Interviewer: The target is a bacterial type II secretion system protein GspE N-terminal domain-containing protein.

Target sequence: MLHVTKTTIIKPAESMPKKLAKKLLGEILQEAGLVSAAQIQIALQDQSIYDDMRIGEILALRGWLKQETADFFAERFPALVKQPNKKPLGVYLKEAALLDDHQIKILLAEQQKNPTPRIRFGKLVVLKGWLKQDTVDFFLDNLAARAEQDKVYISQTVLKTLTNHPFPNK

Starting minibinder: MSFAGRAYRRAIRKLRESGSPGKEPYREAYEDFQKIYERAVRRISEKDVRRMEKRLEMLQYLISEAP

In silico complex, binder last:
Amino acid sequence: MLHVTKTTIIKPAESMPKKLAKKLLGEILQEAGLVSAAQIQIALQDQSIYDDMRIGEILALRGWLKQETADFFAERFPALVKQPNKKPLGVYLKEAALLDDHQIKILLAEQQKNPTPRIRFGKLVVLKGWLKQDTVDFFLDNLAARAEQDKVYISQTVLKTLTNHPFPNK
Amino acid sequence: MSFAGRAYRRAIRKLRESGSPGKEPYREAYEDFQKIYERAVRRISEKDVRRMEKRLEMLQYLISEAP
Repeated sequence: MLHVTKTTIIKPAESMPKKLAKKLLGEILQEAGLVSAAQIQIALQDQSIYDDMRIGEILALRGWLKQETADFFAERFPALVKQPNKKPLGVYLKEAALLDDHQIKILLAEQQKNPTPRIRFGKLVVLKGWLKQDTVDFFLDNLAARAEQDKVYISQTVLKTLTNHPFPNK
Repeated sequence: MSFAGRAYRRAIRKLRESGSPGKEPYREAYEDFQKIYERAVRRISEKDVRRMEKRLEMLQYLISEAP
């Protein structure tokens, strides 16, 4: 694993300076708990043979990850991480194809049954067994604000999406 | 993206919508890609020909491994 800090003791094959601001797609997917280290190694082996295929395409072709999920992390995630305007967790999970509209409706209905205190959206997703805690934590750490967005506006955000009302800050 | 990559993505488009392809979806993708290969092989670079042939090999391998 490459360190974020500069060091001369890490030796990738190409001996390049450390890319402190950039992570490889496979590393991101593994940190998100979506693929295993073994699956990444197999996909890297495939890529050495099929050298103009992307890792996400290979993972999807092998059936280990949805193509839409791979595309989200390859194409949208880098820009979304840098955006200061963070959206609620459920929006990102849907954009990543990790939840569908039916699952979101179930969670919203459950939140409405227990409105005081309202159970956080990310906690419900894990309690339902639909996503691992590691995956939810990855999205909270990198895209959605962990305490404020998950706590306050999950149901309001989904209602806005369903009703087509414009978001106040978008 | 190379010619081989663009042609390959077109041929495997249906597989992108499947979470766990079986033998028949892979076989259909192989056949679609093979048609593109046969039409292009005389008009593209030898490097692109080799890239397309490697993708046909990968599809054959995945057909053999699929349930």

Designer: Every structure and binding change here is a computational prediction, not an observation.

Interviewer: The first mutation is G to Y at position 19, in a binder loop that grazes target G63. Is this variant predicted to bind more tightly or more loosely?

Designer: Neither; about as well, so the starting design stays. The tyrosine reaches target W64, and binder R16 forms a salt bridge with target E68, but these contacts apparently add little.

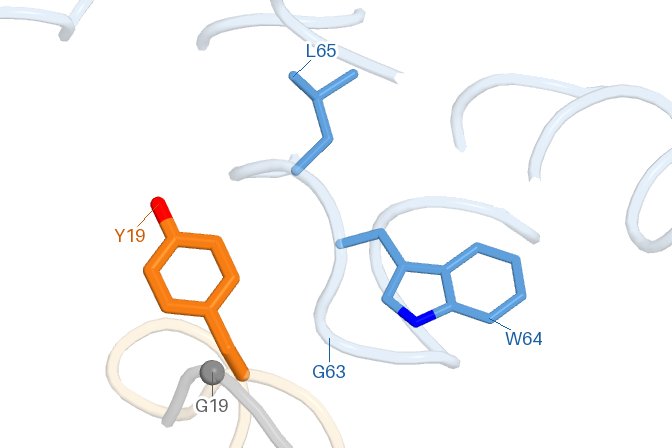
G to Y at position 19 near target G63, W64 and L65, with the old binder laid onto the new pose; close-ups show old side chains gray, new ones orange and target residues blue. In every panel, a dashed line is a polar contact in that particular model; a bond that most other predictions lack is treated as absent in the text.

Interviewer: Does A to M at position 11 improve binding? This alanine, in the binder's first helix, has no consistent target contact.

Designer: Yes, a large predicted improvement, making this the best design so far. Methionine rests against target L61. Binder I12 also gains target A60 and L61, and binder R13 pairs with target E68. The longer nonpolar side chain probably fills a gap and helps seat the helix.

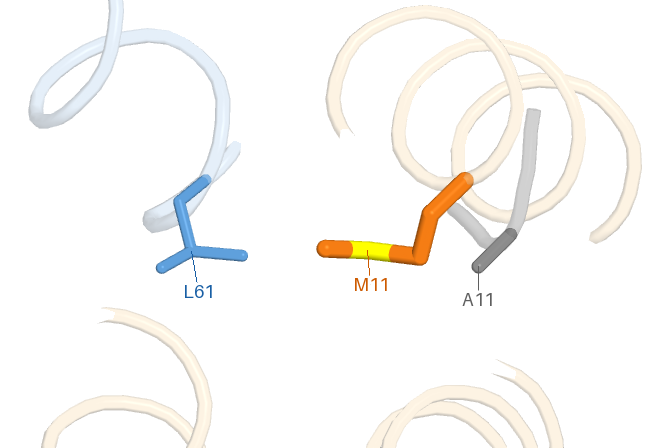
A to M at position 11 beside target L61, with the old binder laid onto the new pose.

Interviewer: With M11 kept, is binding worse or better after L to V at position 15? That first-helix leucine only brushes target L61.

Designer: Much worse, in the prediction. Valine still brushes it, but binder M11 loses that leucine, and binder Y8 loses its hydrogen bond to the backbone of target E57. L15 may matter by positioning its neighbours.

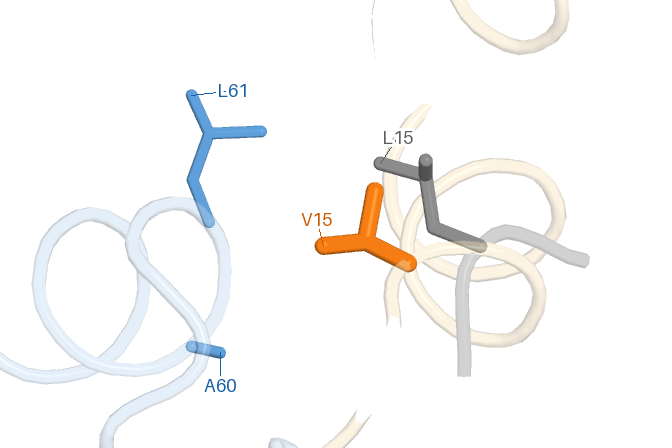
L to V at position 15 beside target A60 and L61.

Interviewer: Next come L to N at position 15, R to E at position 50 and R to K at position 51. Both arginines, in the third helix, lightly touch target D52. Up, down or flat?

Designer: Predicted binding is sharply down. Binder K51 meets target D52 and binder K54 pairs with target D51, but N15 and E50 make no lasting contact. Binder Y8, M11 and I12 all lose contacts. That echoes the valine variant, though position 15 isn't isolated here.

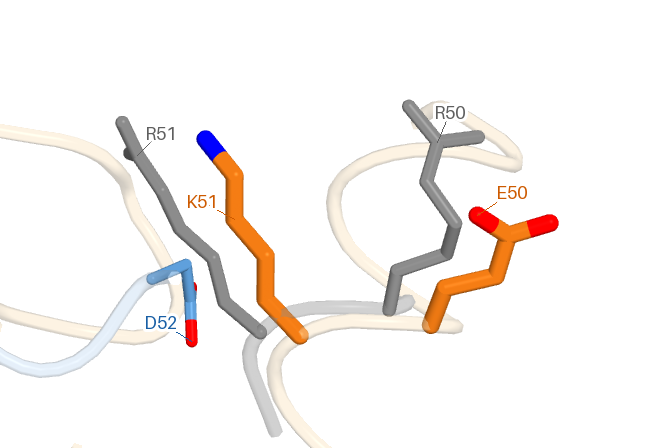
R to E at position 50 and R to K at position 51 near target D52.

Interviewer: Take Y to F at position 26, K to L at position 54 and R to I at position 55. Y26, in the second helix, touches target L61 and hydrogen-bonds to its backbone. K54 touches target D52, while R55 touches target M53 and pairs with target D52 and E57. Might binding be poorer?

Designer: Yes, far poorer binding is expected, with no reliable bound arrangement. A hydroxyl and two positive charges facing an acidic patch disappear together, so the blame can't be assigned.

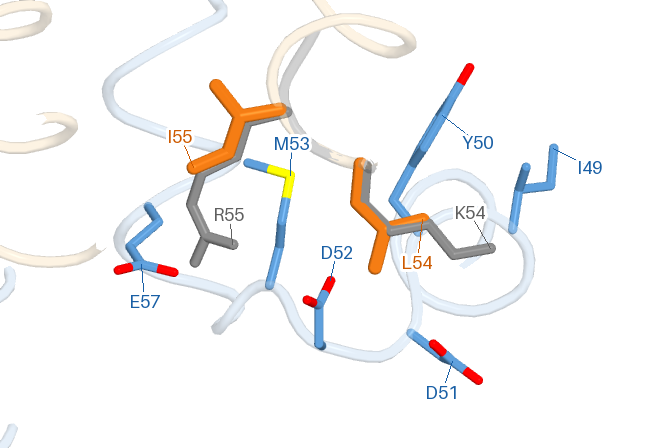
K to L at position 54 and R to I at position 55 near target D52, M53 and E57, laid onto the earlier pose.

Interviewer: Binder M58, in the third helix, nestles among target D46, Y50, M53, I58 and L61. Does M to Q at position 58 tighten or loosen binding?

Designer: It is predicted to loosen it greatly, and the binder can't be placed with confidence. Glutamine is similar in size, but its polar amide probably suits this largely nonpolar pocket poorly.

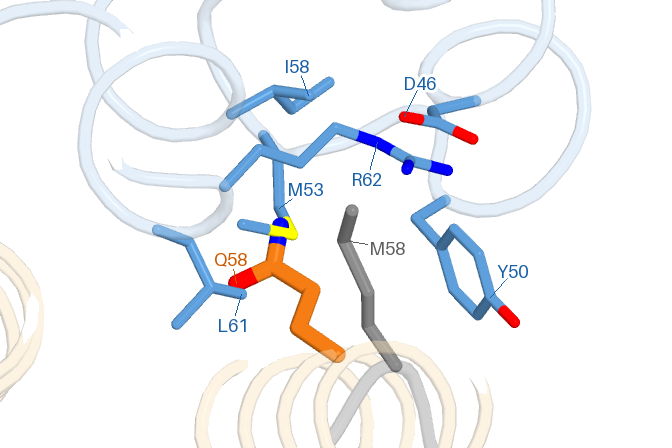
M to Q at position 58 among target Y50, M53, I58 and L61, laid onto the earlier pose.

Interviewer: Is there an improvement from K to E at position 54, E to Q at position 57 and Y to W at position 61? Binder K54 touches target D52, binder E57 skims target Y50, and binder Y61 skims target D46, Y50 and R62.

Designer: No, a large predicted regression, with no trustworthy placement. A negative charge near target D51 and D52 is a plausible cause, though the other mutations could contribute.

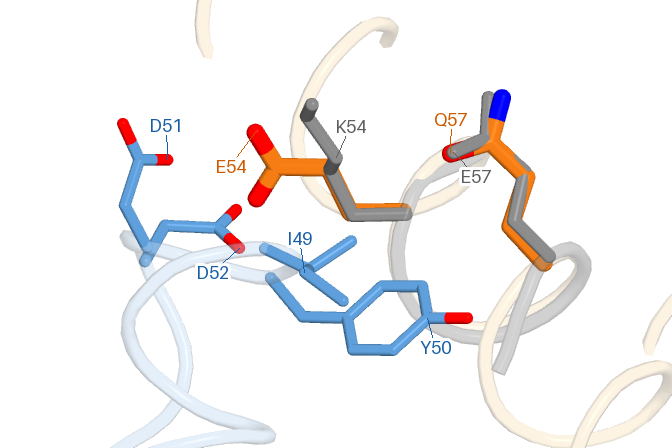
K to E at position 54 and E to Q at position 57 near target Y50, D51 and D52, laid onto the earlier pose.

Interviewer: Now Y to F at position 26, R to H at position 51 and M to I at position 58. The originals hydrogen-bond to target L61, graze target D52 and fill the pocket, respectively. Worse or better?

Designer: Far worse by prediction, and the docking is uncertain. Phenylalanine can't make the hydrogen bond, and isoleucine changes the shape in the pocket. Either might matter, as might the histidine.

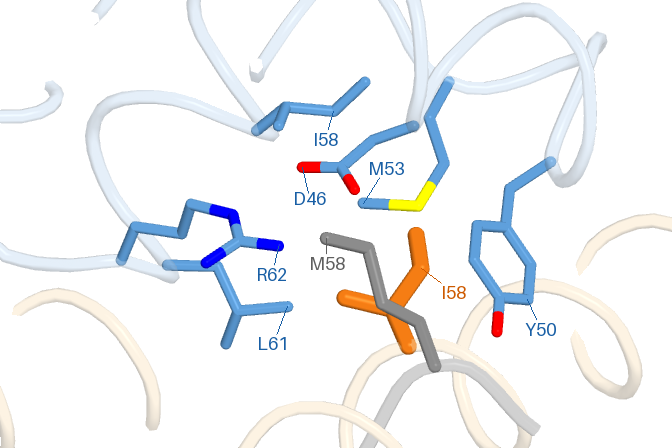
M to I at position 58 among target Y50, M53, I58 and L61, laid onto the earlier pose.

Interviewer: Consider Y to W at position 61 with E to Y at position 65. Binder Y61 lightly touches target D46, Y50 and R62, and binder E65, late in the third helix, pairs with that arginine. Up, down or flat?

Designer: Down, as modelled. Tryptophan leans on target R62 and binder L59 reaches target L61, but Y65 finds no stable partner. The new packing may not repay the lost salt bridge.

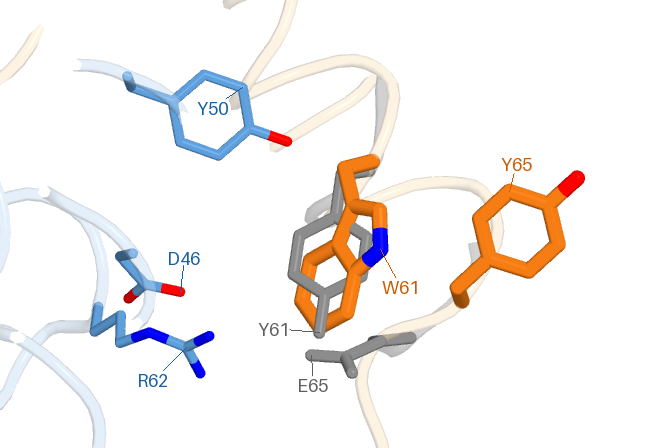
Y to W at position 61 and E to Y at position 65 near target D46, Y50 and R62.

Interviewer: Might R to N at position 9 with M to I at position 58 bind more poorly? R9, in the first helix, pairs with target E57 and D71 and touches target Q67; M58 occupies the pocket.

Designer: Yes, much poorer binding is expected. Asparagine only grazes target Q67. Isoleucine keeps target Y50, M53 and L61 but misses D46 and I58. Binder L59 gains packing against target L61 while Y26 loses it. Lost salt bridges and an underfilled pocket could both contribute.

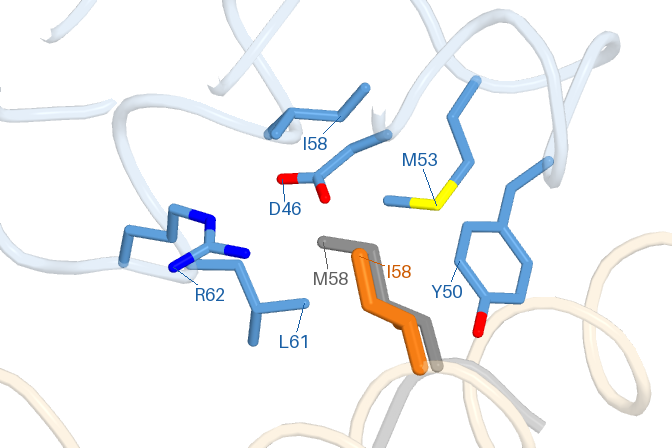
M to I at position 58 among target D46, Y50, M53, I58 and L61.

Interviewer: What about Y to H at position 26, R to K at position 51 and M to P at position 58? These again change the contacts with target L61, target D52 and the pocket. Tighter or looser?

Designer: Far looser, the prediction says, with no dependable bound structure. Proline is my main suspect, since it disrupts helices and has little reach, but it isn't isolated.

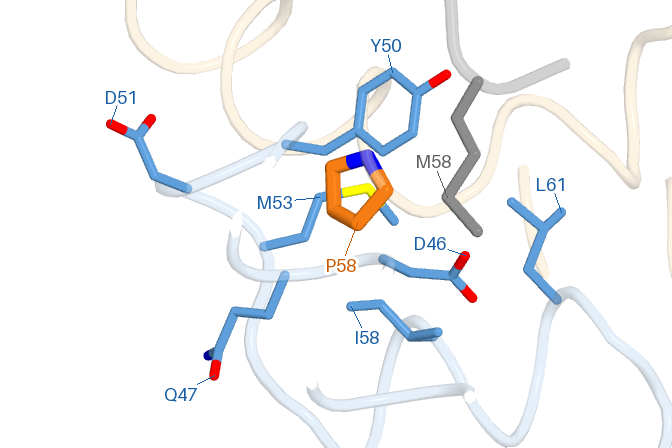
M to P at position 58 near target Y50, M53 and L61, laid onto the earlier pose.

Interviewer: Do R to K at position 9, R to K at position 16 and L to E at position 62 improve things? Binder R9 pairs with target E57 and D71, binder R16 touches target K66 and pairs with E68, and binder L62 lies against target L61 and R62.

Designer: No, predicted binding falls steeply and the placement is unresolved. The lysines preserve charge, so glutamate against a target leucine may be the problem, though arginine's geometry could also count.

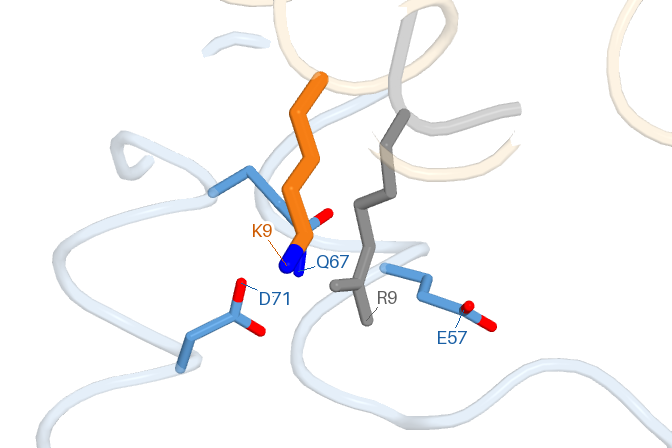
R to K at position 9 near target E57, Q67 and D71, laid onto the earlier pose.

Interviewer: Is M to V at position 58, alone, worse or better? The methionine touches target D46, Y50, M53, I58 and L61.

Designer: Much worse, as computed. Like isoleucine, valine misses target D46 and I58 while keeping the rest. Being nonpolar seems insufficient; the side chain also needs reach.

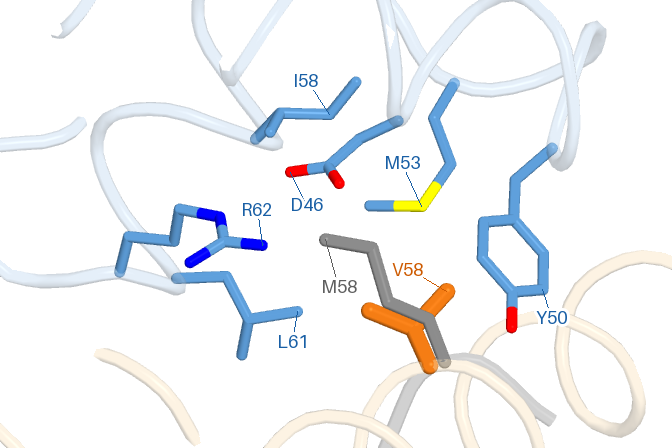
M to V at position 58 among target D46, Y50, M53, I58 and L61.

Interviewer: Next are R to N at position 16, E to Y at position 57 and E to T at position 65. The originals contact target K66 and E68, graze target Y50, and pair with target R62, respectively. Up, down or flat?

Designer: Predicted binding is down. N16 only skims target A60 and its surroundings, Y57 still just grazes target Y50, and T65 loses contact. The lost salt bridges probably outweigh a new one between binder K54 and target D51.

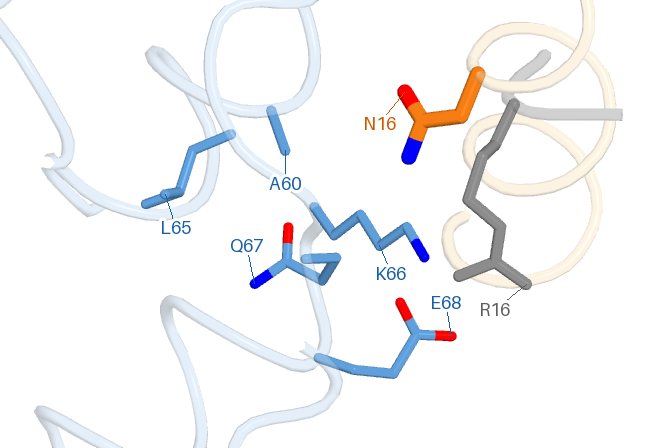
R to N at position 16 near target A60, K66 and E68.

Interviewer: Might L to R at position 15 with R to V at position 55 weaken binding? Binder L15 brushes target L61; binder R55 touches target M53 and pairs with D52 and E57.

Designer: Yes, weaker binding is expected. R15 hydrogen-bonds to target L61's backbone, V55 keeps target M53, and binder R51 takes over pairing with target E57. But binder R9 and R13 lose salt bridges and Y8 loses target M53, so replacing L15 may again unsettle the first helix.

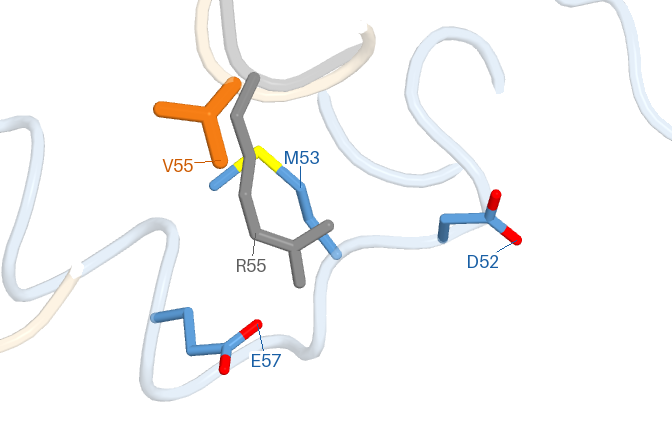
R to V at position 55 near target D52, M53 and E57.

Interviewer: Take G to D at position 5 with M to F at position 58. The glycine, early in the first helix, has no regular contact; the methionine fills the pocket. Tighter or looser?

Designer: Tighter, by prediction, and this becomes the best design so far. Phenylalanine keeps all of methionine's partners, perhaps filling the space more snugly. D5 pairs with target R54, despite lying near the like-charged target E57. Binder Y8 trades target M53 for Q67, and R51 replaces R9 in pairing with target E57. Either mutation could supply the gain.

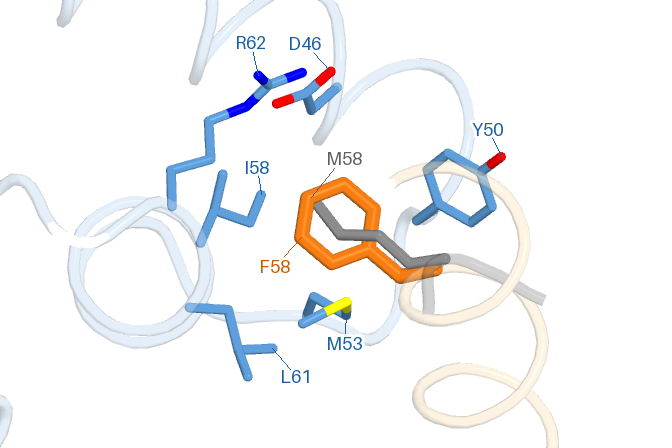
M to F at position 58 among target D46, Y50, M53, I58 and L61.

Interviewer: On that design, do P to T at position 21, R to I at position 55 and Y to L at position 61 improve binding? Binder P21, in a loop, grazes target R62 and G63. R55 now touches target M53 and pairs with E57, close to the positive target R54. Y61 rests on target Y50.

Designer: Yes, a predicted improvement, and all three are kept. T21 makes no persistent contact, I55 retains target M53, and binder L61 retains target Y50. Binder R16 and R51 gain hydrogen bonds to the backbones of target L61 and D52, respectively. Relieving repulsion from target R54 may help, but no mutation is isolated.

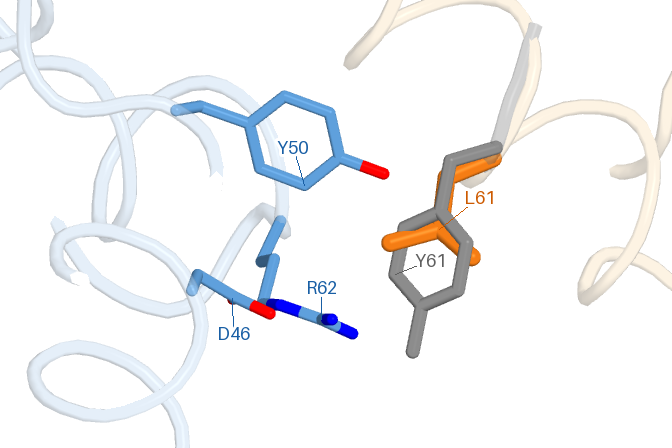
Y to L at position 61 near target D46, Y50 and R62.

Interviewer: Binder K54 now lies against target Y50 and D52. Is K to D at position 54 worse or better?

Designer: Far worse in the prediction, with no credible docking. Aspartate probably repels target D51 and D52 and lacks lysine's reach. The earlier leucine and glutamate variants also fit a preference for a long, positive side chain.

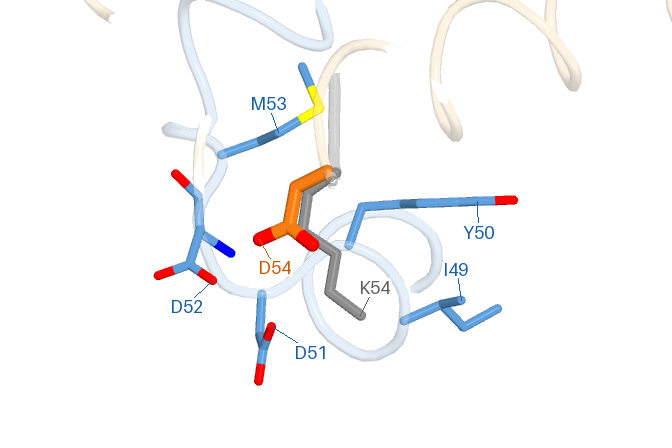
K to D at position 54 near target Y50, D51 and D52, laid onto the earlier pose.

Interviewer: Which design is best overall?

Designer: The one with D5, M11, T21, I55, F58 and L61. It is predicted to bind far better than the start, with a confidently modelled interface.

Final sequence: MSFADRAYRRMIRKLRESGSTGKEPYREAYEDFQKIYERAVRRISEKDVRRMEKILEFLQLLISEAP

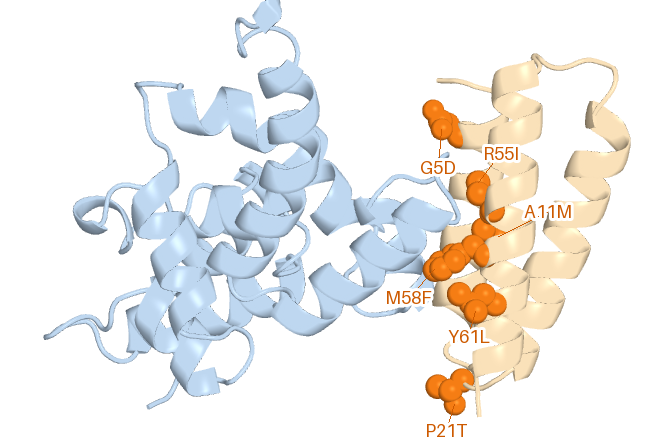
The final complex, with the target pale blue, the binder pale orange and side chains that differ from the start as orange spheres.

Interviewer: What does this target want from a binder?

Designer: The predictions favor nonpolar cover over target L61, supplied by binder Y8, M11, I12, F58 and L62, with L15 apparently in support. Position 58 suits a long or aromatic hydrophobic side chain that reaches target D46 and I58 as well as Y50 and M53. Binder I55 and L61 extend that cover over target M53 and Y50.

Around it, they favor complementary charges: binder R9 toward target D71 and E75, binder R50, R51 and K54 around target D52, binder D5 toward target R54, and binder E65 toward target R62. Binder Y8, R16 and Y26 add hydrogen bonds to the target's backbone. Most of these polar roles rest on contacts and combined mutations, so they are less certain.

The predictions argue most clearly against a polar or short, branched residue at position 58, a negative charge at position 54, and shortening L15.